# Reading a Nanobody Interface on a NIPSNAP Domain

The surface this nanobody covers on its target, a NIPSNAP domain-containing protein, runs along an alanine-rich helix face, through a short loop and onto a neighboring strand. All structures and outcomes here are model predictions, not experimental results.

Target sequence: MLVEQRTYWLKPGSVSTFLSLYEAEGLAIQAGALGRLLGYYFSETGDLNRVIQLWGFDSFEDRTRRKAILSGNPQWKSFVGRAGSMIERQSTELLTPAPFSPVS

Starting nanobody: DVQLVESGGGLVQAGGSLRLSCAASGFTGPAPWMYWGRQAPGKGREWVSGISLRRDYTAYAKSVKGRFTISRDNAKNTLYLQMNNLKPEDTALYYCARLVRDGYVQIYWGQGTQVTVSS

Computed backbone of the complex, before any changes:
């Protein structure tokens, strides 16, 4: 399994608003396209106002295909247009689970 | 076994109304959010509407806002979609959805109920 960690740095004070909008209008679209949401967190300490997501894929090719489905979805584009103003910075990292990871 | 079973679809003329129902069974606990989606022939799935557990938040796709109303009866584990002023472009298989947790989060979709709007 390939794991993608996505991090958003949100505008201060917007974490609750972002999560509410995402749960209502974005989560079903994104999870339907990407398949496996392993975890979704927001920061308690350190760099505040971060949202951290973990997504699971069968392979790099599976990730490429599913990402294309998501990015081609007009409703996802519309969601990103509304929610994106709250995102100041984002990053992604591709990870391989260790053999003892709960998900591998 | 978990199930989402939609009903209330049918053939209706443009301008008409239908009320869809979705009965949920076998799930552990109530869903924090439930959703309606639809799929027209040859197209991908389209998100239509969502409602929170406490019914204090609702959301609609732009194409249906003002015409469709989502509601839920938590005592009956039933989700509803009131569809008014139906248009031919609303013709689709309509299905409900909720989140399922089993090691990770996935979307569970019902089988759907057909809505056909004729001119």
């Amino acid at each position: 399994m390939l794991v993608e960690q996505r991090t958003y740095w949100l505008k201060p004070g917007s974490v609750s608003t972002f999560l509410s909008l995402y749960e209502a209008e974005g989560l079903a679209i994104q999870a339907g396209a990407l398949g496996r949401l392993l975890g979704y967190y927001f920061s308690e300490t350190g760099d505040l106002n971060r949202v951290i997501q973990l997504w699971g894929f069968d392979s790099f090719e599976d990730r490429t295909r599913r990402k294309a489905i998501l990015s081609g979805n007009p409703q996802w584009k519309s969601f990103v247009g509304r929610a994106g103003s709250m995102i100041e910075r984002q990053s992604t990292e591709l990870l391989t689970p260790a053999p003892f990871s709960p998900v591998s | 076994d978990v199930q989402l079973v939609e009903s209330g679809g049918g053939l209706v003329q443009a301008g008409g109304s239908l009320r869809l129902s979705c009965a949920a069974s076998g799930f552990t606990g109530p869903a924090p959010w439930m959703y309606w989606g639809r799929q027209a022939p040859g197209k991908g799935r389209e998100w239509v509407s969502g409602i929170s557990l406490r019914r204090d938040y609702t959301a609609y796709a732009k194409s249906v806002k003002g015409r469709f109303t989502i509601s839920r009866d938590n005592a009956k584990n039933t989700l509803y979609l009131q569809m008014n002023n139906l248009k031919p472009e609303d013709t689709a298989l309509y299905y409900c959805a909720r989140l399922v947790r089993d090691g990770y989060v996935q979307i569970y979709w019902g089988q759907g109920t057909q809505v056909t709007v004729s001119s």

Numbering is sequential along each chain, not by an antibody scheme. On the helix, binder W33 and Y35 hydrogen-bond to target E23, while binder W47, A59, L99 and I107 cover the stretch from target A24 to A31. Binder Y104 and V105 meet the strand. Each mutant is compared with the parent sequence, meaning the best design so far.

## The helix face and its surroundings

Claim: the P32L, W33Y, R55G, V105L mutant is a better predicted binder than the parent sequence. Agree or disagree?

Result: Disagree; it is predicted to bind far worse. In the parent, W33 lies against target E23 and A24, V105 pairs with the backbone of target L37, and P32 and R55 make no lasting contact. The mutant cannot be placed reliably, so no single substitution takes the blame.

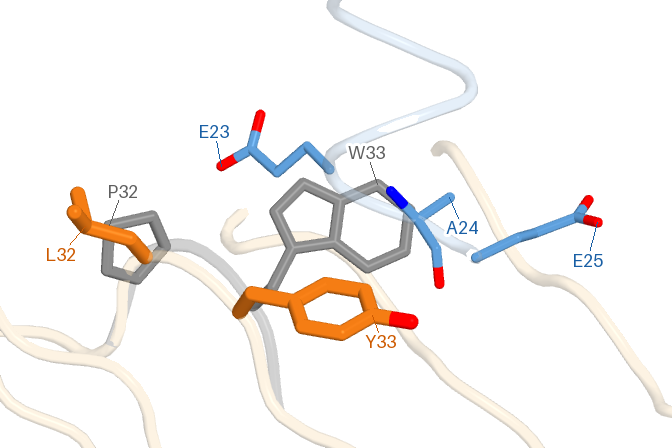
W33Y and P32L overlaid on the parent's pose near target E23, A24 and E25, with old side chains gray, new ones orange and target residues blue. Only one of the repeated predictions is pictured each time, with dashes for its possible hydrogen bonds; some don't hold up in repeat predictions, and the text doesn't count them.

What happens to predicted binding in the W33M mutant?

Result: It likely stays put. Methionine in this CDR1 position loses the hydrogen bond to target E23 but still covers E23 and A24, and binder Y57 now reaches A24 too. Packing may make up for the missing bond. The parent keeps W33.

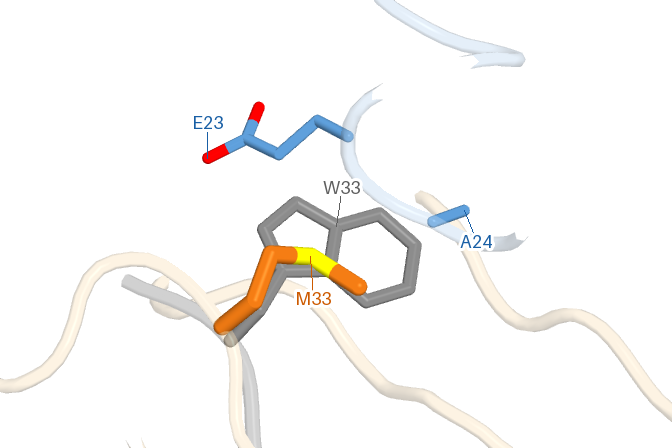
W33M beside target E23 and A24.

Is the W33R, R55G, Q106R, I107L mutant expected to bind the target worse?

Result: No, about equally, and the parent stands. R33 trades the hydrogen bond for a salt bridge with the acidic target E23. L107 keeps target A28 but loses A31, position 106 still only grazes target G35, and position 55 stays clear. Gains and losses could be cancelling.

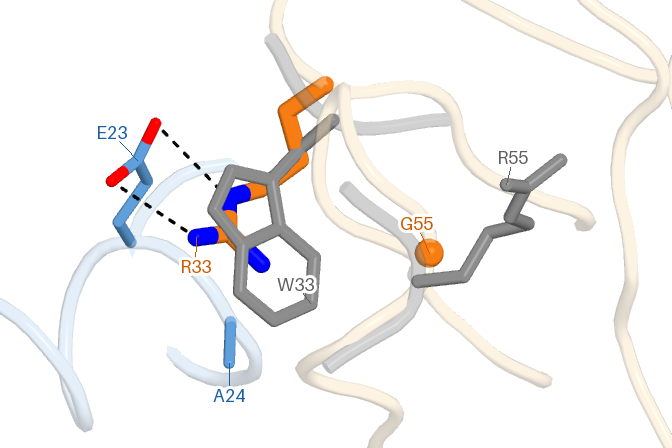
W33R and R55G, with target E23 and A24.

## CDR3, between helix and strand

Does I107Q reduce the binder's predicted affinity?

Result: Yes, modelled affinity drops sharply. Isoleucine rests on the methyl groups of target A28 and A31, whereas glutamine yields no dependable complex. A polar amide probably gives up water here without finding a partner.

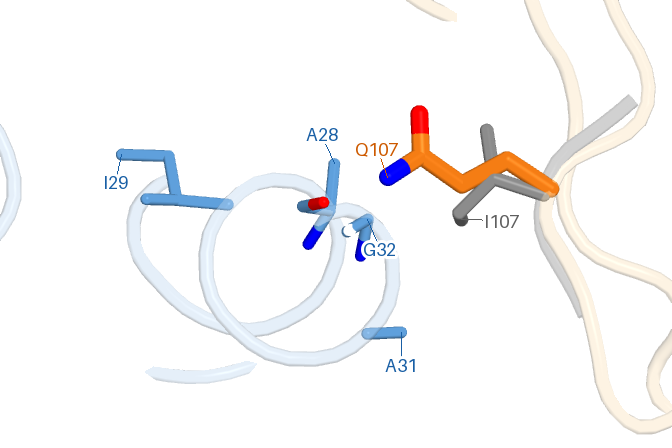
I107Q overlaid on the parent's pose near target A28, I29, A31 and G32.

Does the W33L, L99V, Y104V, V105W mutant represent an improvement in predicted binding?

Result: No, a large regression, with no trustworthy binding geometry. Three side chains shrink: W33 over target E23 and A24, L99 over target L27, and Y104 over target R36 and L38. Meanwhile, position 105 grows beside target L37. Lost packing or crowding could be responsible.

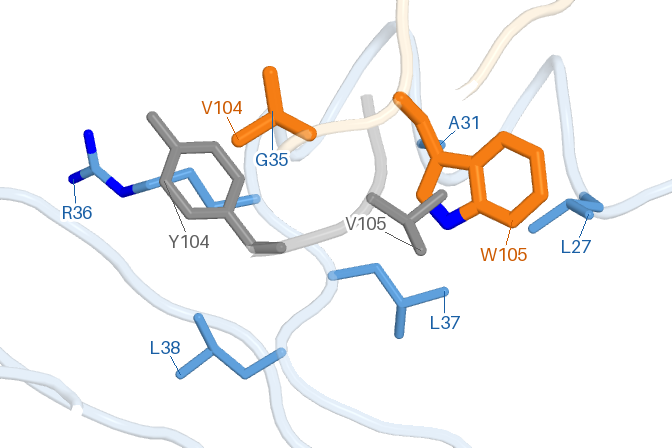
V105W and Y104V, with target L27, R36, L37 and L38.

Claim: the Y104P, I107D mutant is a better predicted binder than the parent sequence. Agree or disagree?

Result: Disagree; computed binding is far worse, and its placement is uncertain. Proline removes the ring lying on target R36 and L38 and constrains the backbone, while aspartate brings charge to target A28 and A31. Either could plausibly unseat CDR3.

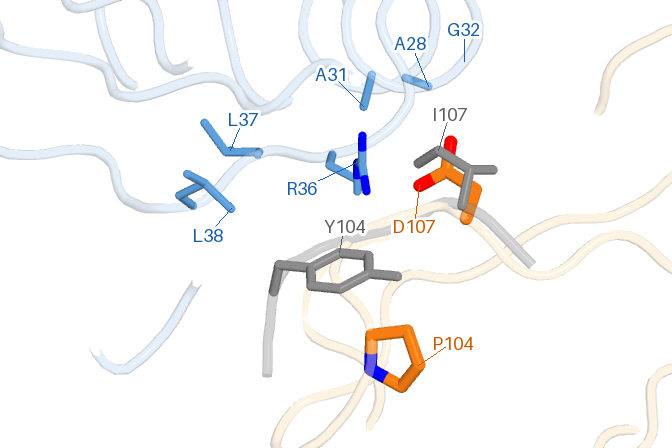
I107D and Y104P overlaid on the parent's pose near target A28, A31, R36 and L38.

What happens to predicted binding with V105Y?

Result: It likely goes up, and Y105 enters the parent sequence. Like valine, tyrosine leans on target L37 and shares a backbone hydrogen bond with it, while binder I107 loses touch with target A31. These contacts do not explain the gain.

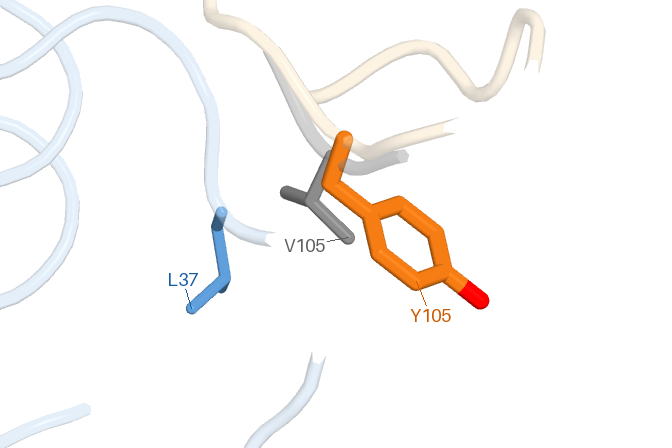
V105Y beside target L37.

## The helix contacts and the rim

Is the P32L, W33Y, T58I, D102E mutant expected to bind worse?

Result: Yes, far worse, and the model settles on no clear arrangement. In the parent, T58 and D102 make no stable contact and P32 only brushes target E23. Suspicion falls on replacing W33, which bonds to E23, though a change in loop shape is also possible.

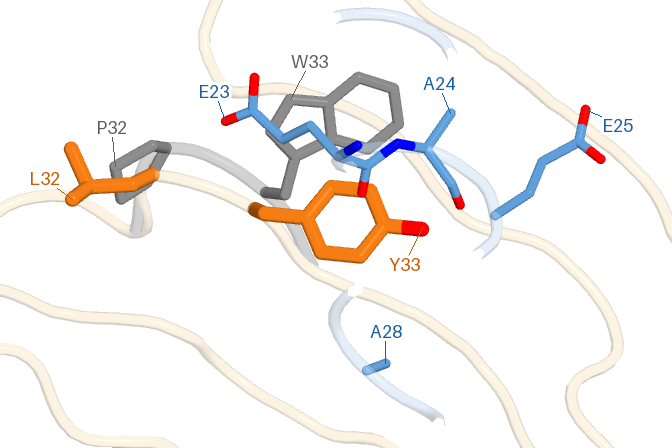
W33Y and P32L overlaid on the parent's pose near target E23, A24, E25 and A28.

Do Y105F and I107V together reduce predicted affinity?

Result: Yes, it seems to decrease. F105 retains both interactions with target L37, while the shorter V107 shifts from target A28 to A31 and G32. Leaving A28 may matter, but so may the missing hydroxyl at 105.

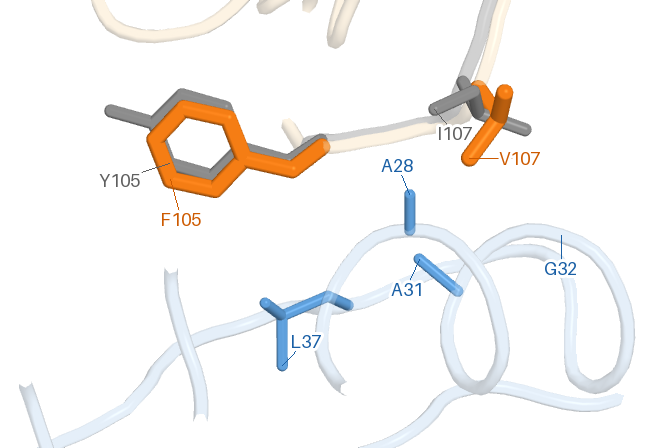
Y105F and I107V, with target A28, A31, G32 and L37.

Does the R55G, Y105V, Q106R, I107L mutant improve predicted binding?

Result: Yes, an improvement, and all four substitutions carry forward. The restored V105 holds target L37 as before, position 107 moves from target A28 to G32, R106 skims target G35, and G55 stays out of contact. Nothing here singles out a cause.

Notice that the earlier W33R combination differs from this mutant only at position 33, yet merely matches the starting design. In this background, then, tryptophan appears preferable to arginine, despite the salt bridge.

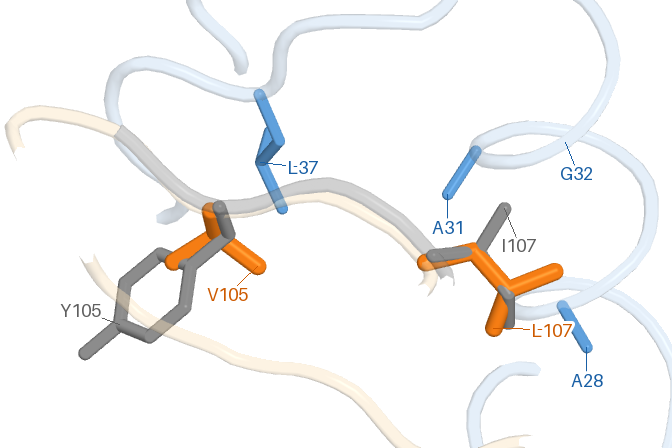
Y105V and I107L, with target A28, A31, G32 and L37.

Claim: the P32A, Y57R mutant is a better predicted binder than the parent sequence. Agree or disagree?

Result: Agree, it is predicted to bind better, and both substitutions are kept. Where Y57 in CDR2 has no persistent partner, the long, flexible arginine reaches target S20 and hydrogen-bonds to its backbone. Position 32 still only brushes target E23, so R57 is the likelier contributor, though it is not tested alone.

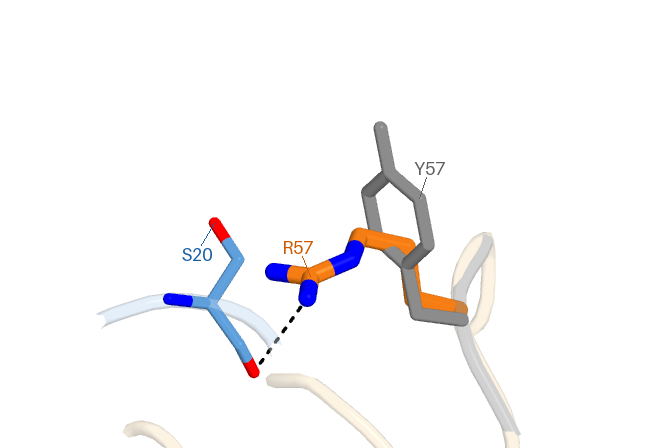
Y57R beside target S20.

Is the A32P, W33Y, V105L, L107I mutant expected to bind worse?

Result: Yes, worse. Y33 covers target E23 and A24 without the hydrogen bond, and I107 touches target A28 and A31 where the parent's leucine now touches A28 and G32. Contacts at 32 and 105 are unchanged. Since W33M loses the same bond at no evident cost, that loss alone is an incomplete explanation.

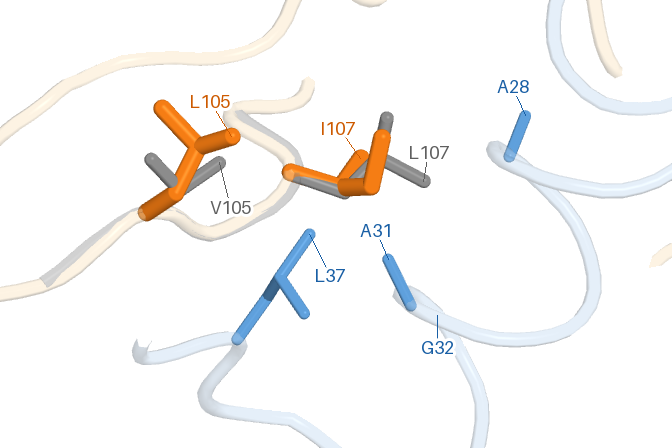
V105L and L107I, with target A28, A31, G32 and L37.

## The middle of the helix

What happens to predicted binding in the Y35G mutant?

Result: It likely goes down, and by a lot. Tyrosine bonds to the backbone of target E23 and rests against A28; glycine does neither. Binder W33 also abandons target E23 and A24, and both it and binder W47 now contact A28. Y35 thus seems to position its neighbors as well as grip the helix.

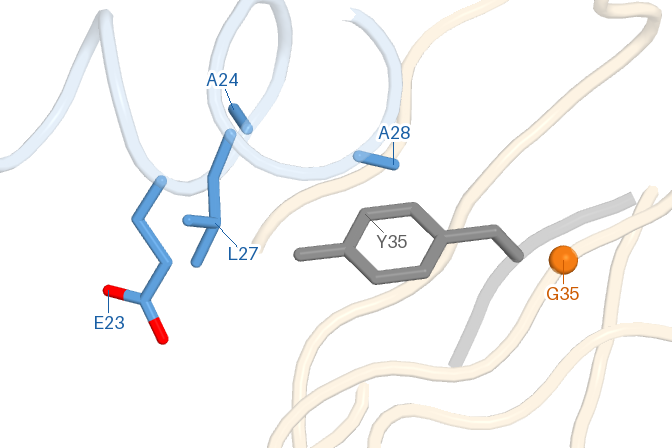
Y35G, with target E23, A24, L27 and A28.

Do Y35F and R106T reduce predicted affinity?

Result: Yes, it seems to decrease. F35 stays on target A28 but lacks the hydroxyl that bonds to the E23 backbone, while T106 picks up target R36. The milder loss than with glycine suggests that ring and hydroxyl both count, although R106T clouds the comparison.

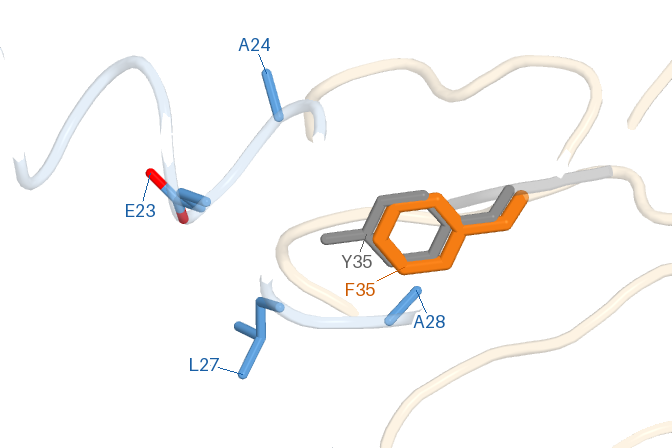
Y35F, with target E23, A24, L27 and A28.

## From the strand back along the helix

Does the Y104L, L107H mutant represent an improvement in predicted binding?

Result: No, a large regression, leaving no reliable complex to inspect. Leucine replaces the broad ring over target R36 and L38, and polar histidine replaces the leucine over target A28 and G32. Both could weaken packing.

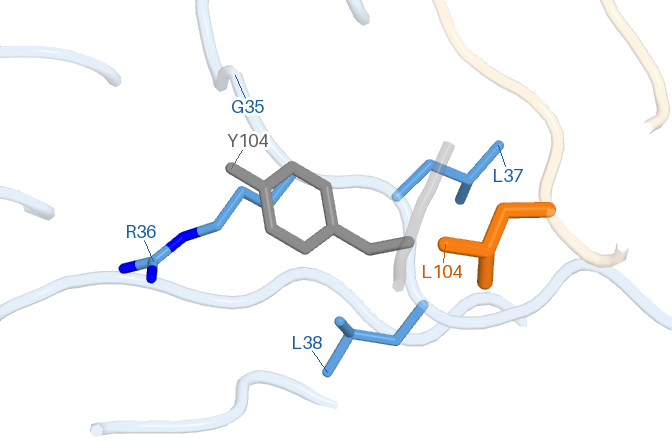
Y104L overlaid on the parent's pose near target G35, R36, L37 and L38.

Claim: the W33Y, G103D, V105L, L107V mutant is a better predicted binder than the parent sequence. Agree or disagree?

Result: Disagree; modelled binding is far worse, and the new contacts are uncertain. Binder G103 lightly touches target V103, where aspartate would add charge and restrict the loop. The other substitutions alter the partners of target E23, L37 and A28, so the cause stays open.

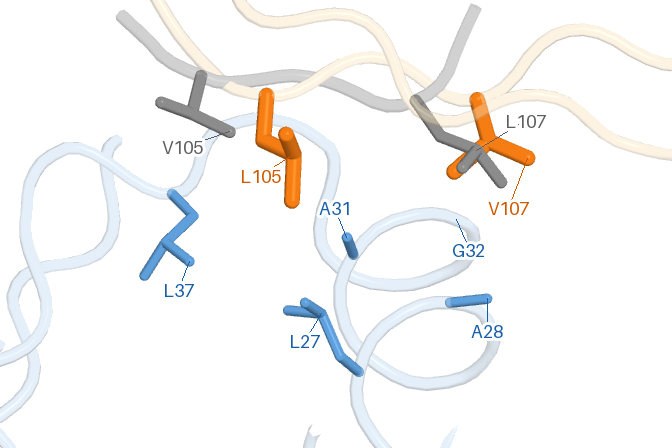
V105L and L107V, with target L27, A28, A31, G32 and L37.

What happens to predicted binding in the W33Y, L107N mutant?

Result: It likely falls steeply, and no convincing fit emerges. The tryptophan on target E23 and A24 is gone, as is the leucine on target A28 and G32. Asparagine may suffer the same polar mismatch as glutamine at 107, but W33Y could share the blame.

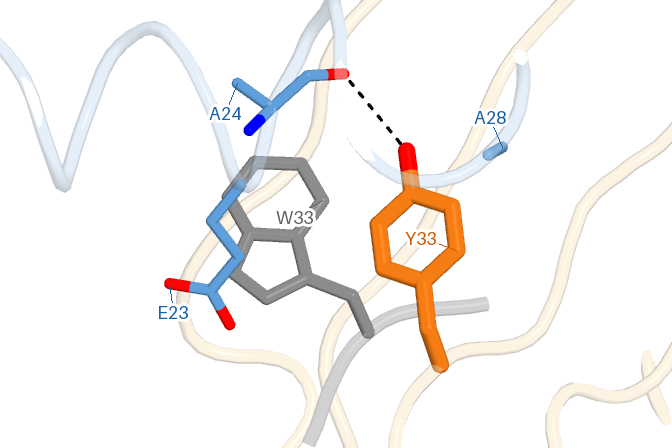
W33Y, with target E23, A24 and A28.

## The whole interface

The best design overall carries P32A, R55G, Y57R, Q106R and I107L. It is predicted to bind far better than the start, with a confidently modelled interface.

Final nanobody: DVQLVESGGGLVQAGGSLRLSCAASGFTGPAAWMYWGRQAPGKGREWVSGISLRGDRTAYAKSVKGRFTISRDNAKNTLYLQMNNLKPEDTALYYCARLVRDGYVRLYWGQGTQVTVSS

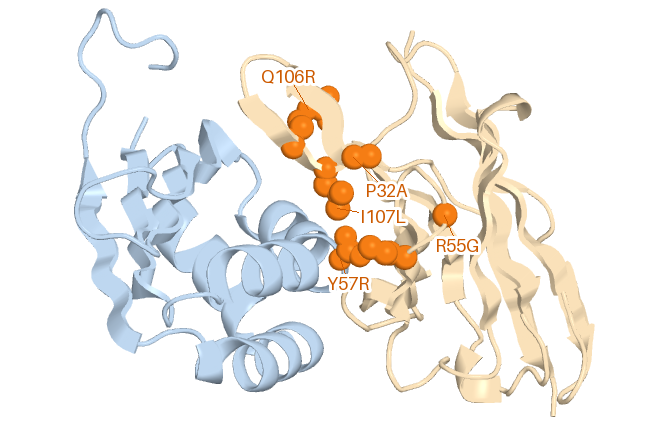
The final complex, with the target pale blue, the binder pale orange and side chains that differ from the start as orange spheres.

So what does this target want? Along the helix, the predictions favor binder Y35, whose ring covers target A28 and whose hydroxyl reaches the E23 backbone. They favor tryptophan at 33, with methionine tolerated, and leucine or isoleucine at 107. Arginine at 57, introduced alongside A32, extends the interface to target S20. Binder W47, A59 and L99 supply further packing, though none is varied alone.

At the strand, the favored designs keep an aromatic residue at binder 104 and a backbone hydrogen bond from valine or tyrosine at 105 to target L37.

The predictions argue against removing the ring at binder 35 and against polar or charged residues at 107. Every mutant with tyrosine at 33, leucine at 105 or a replacement for Y104 also fares worse, although always in company with other substitutions.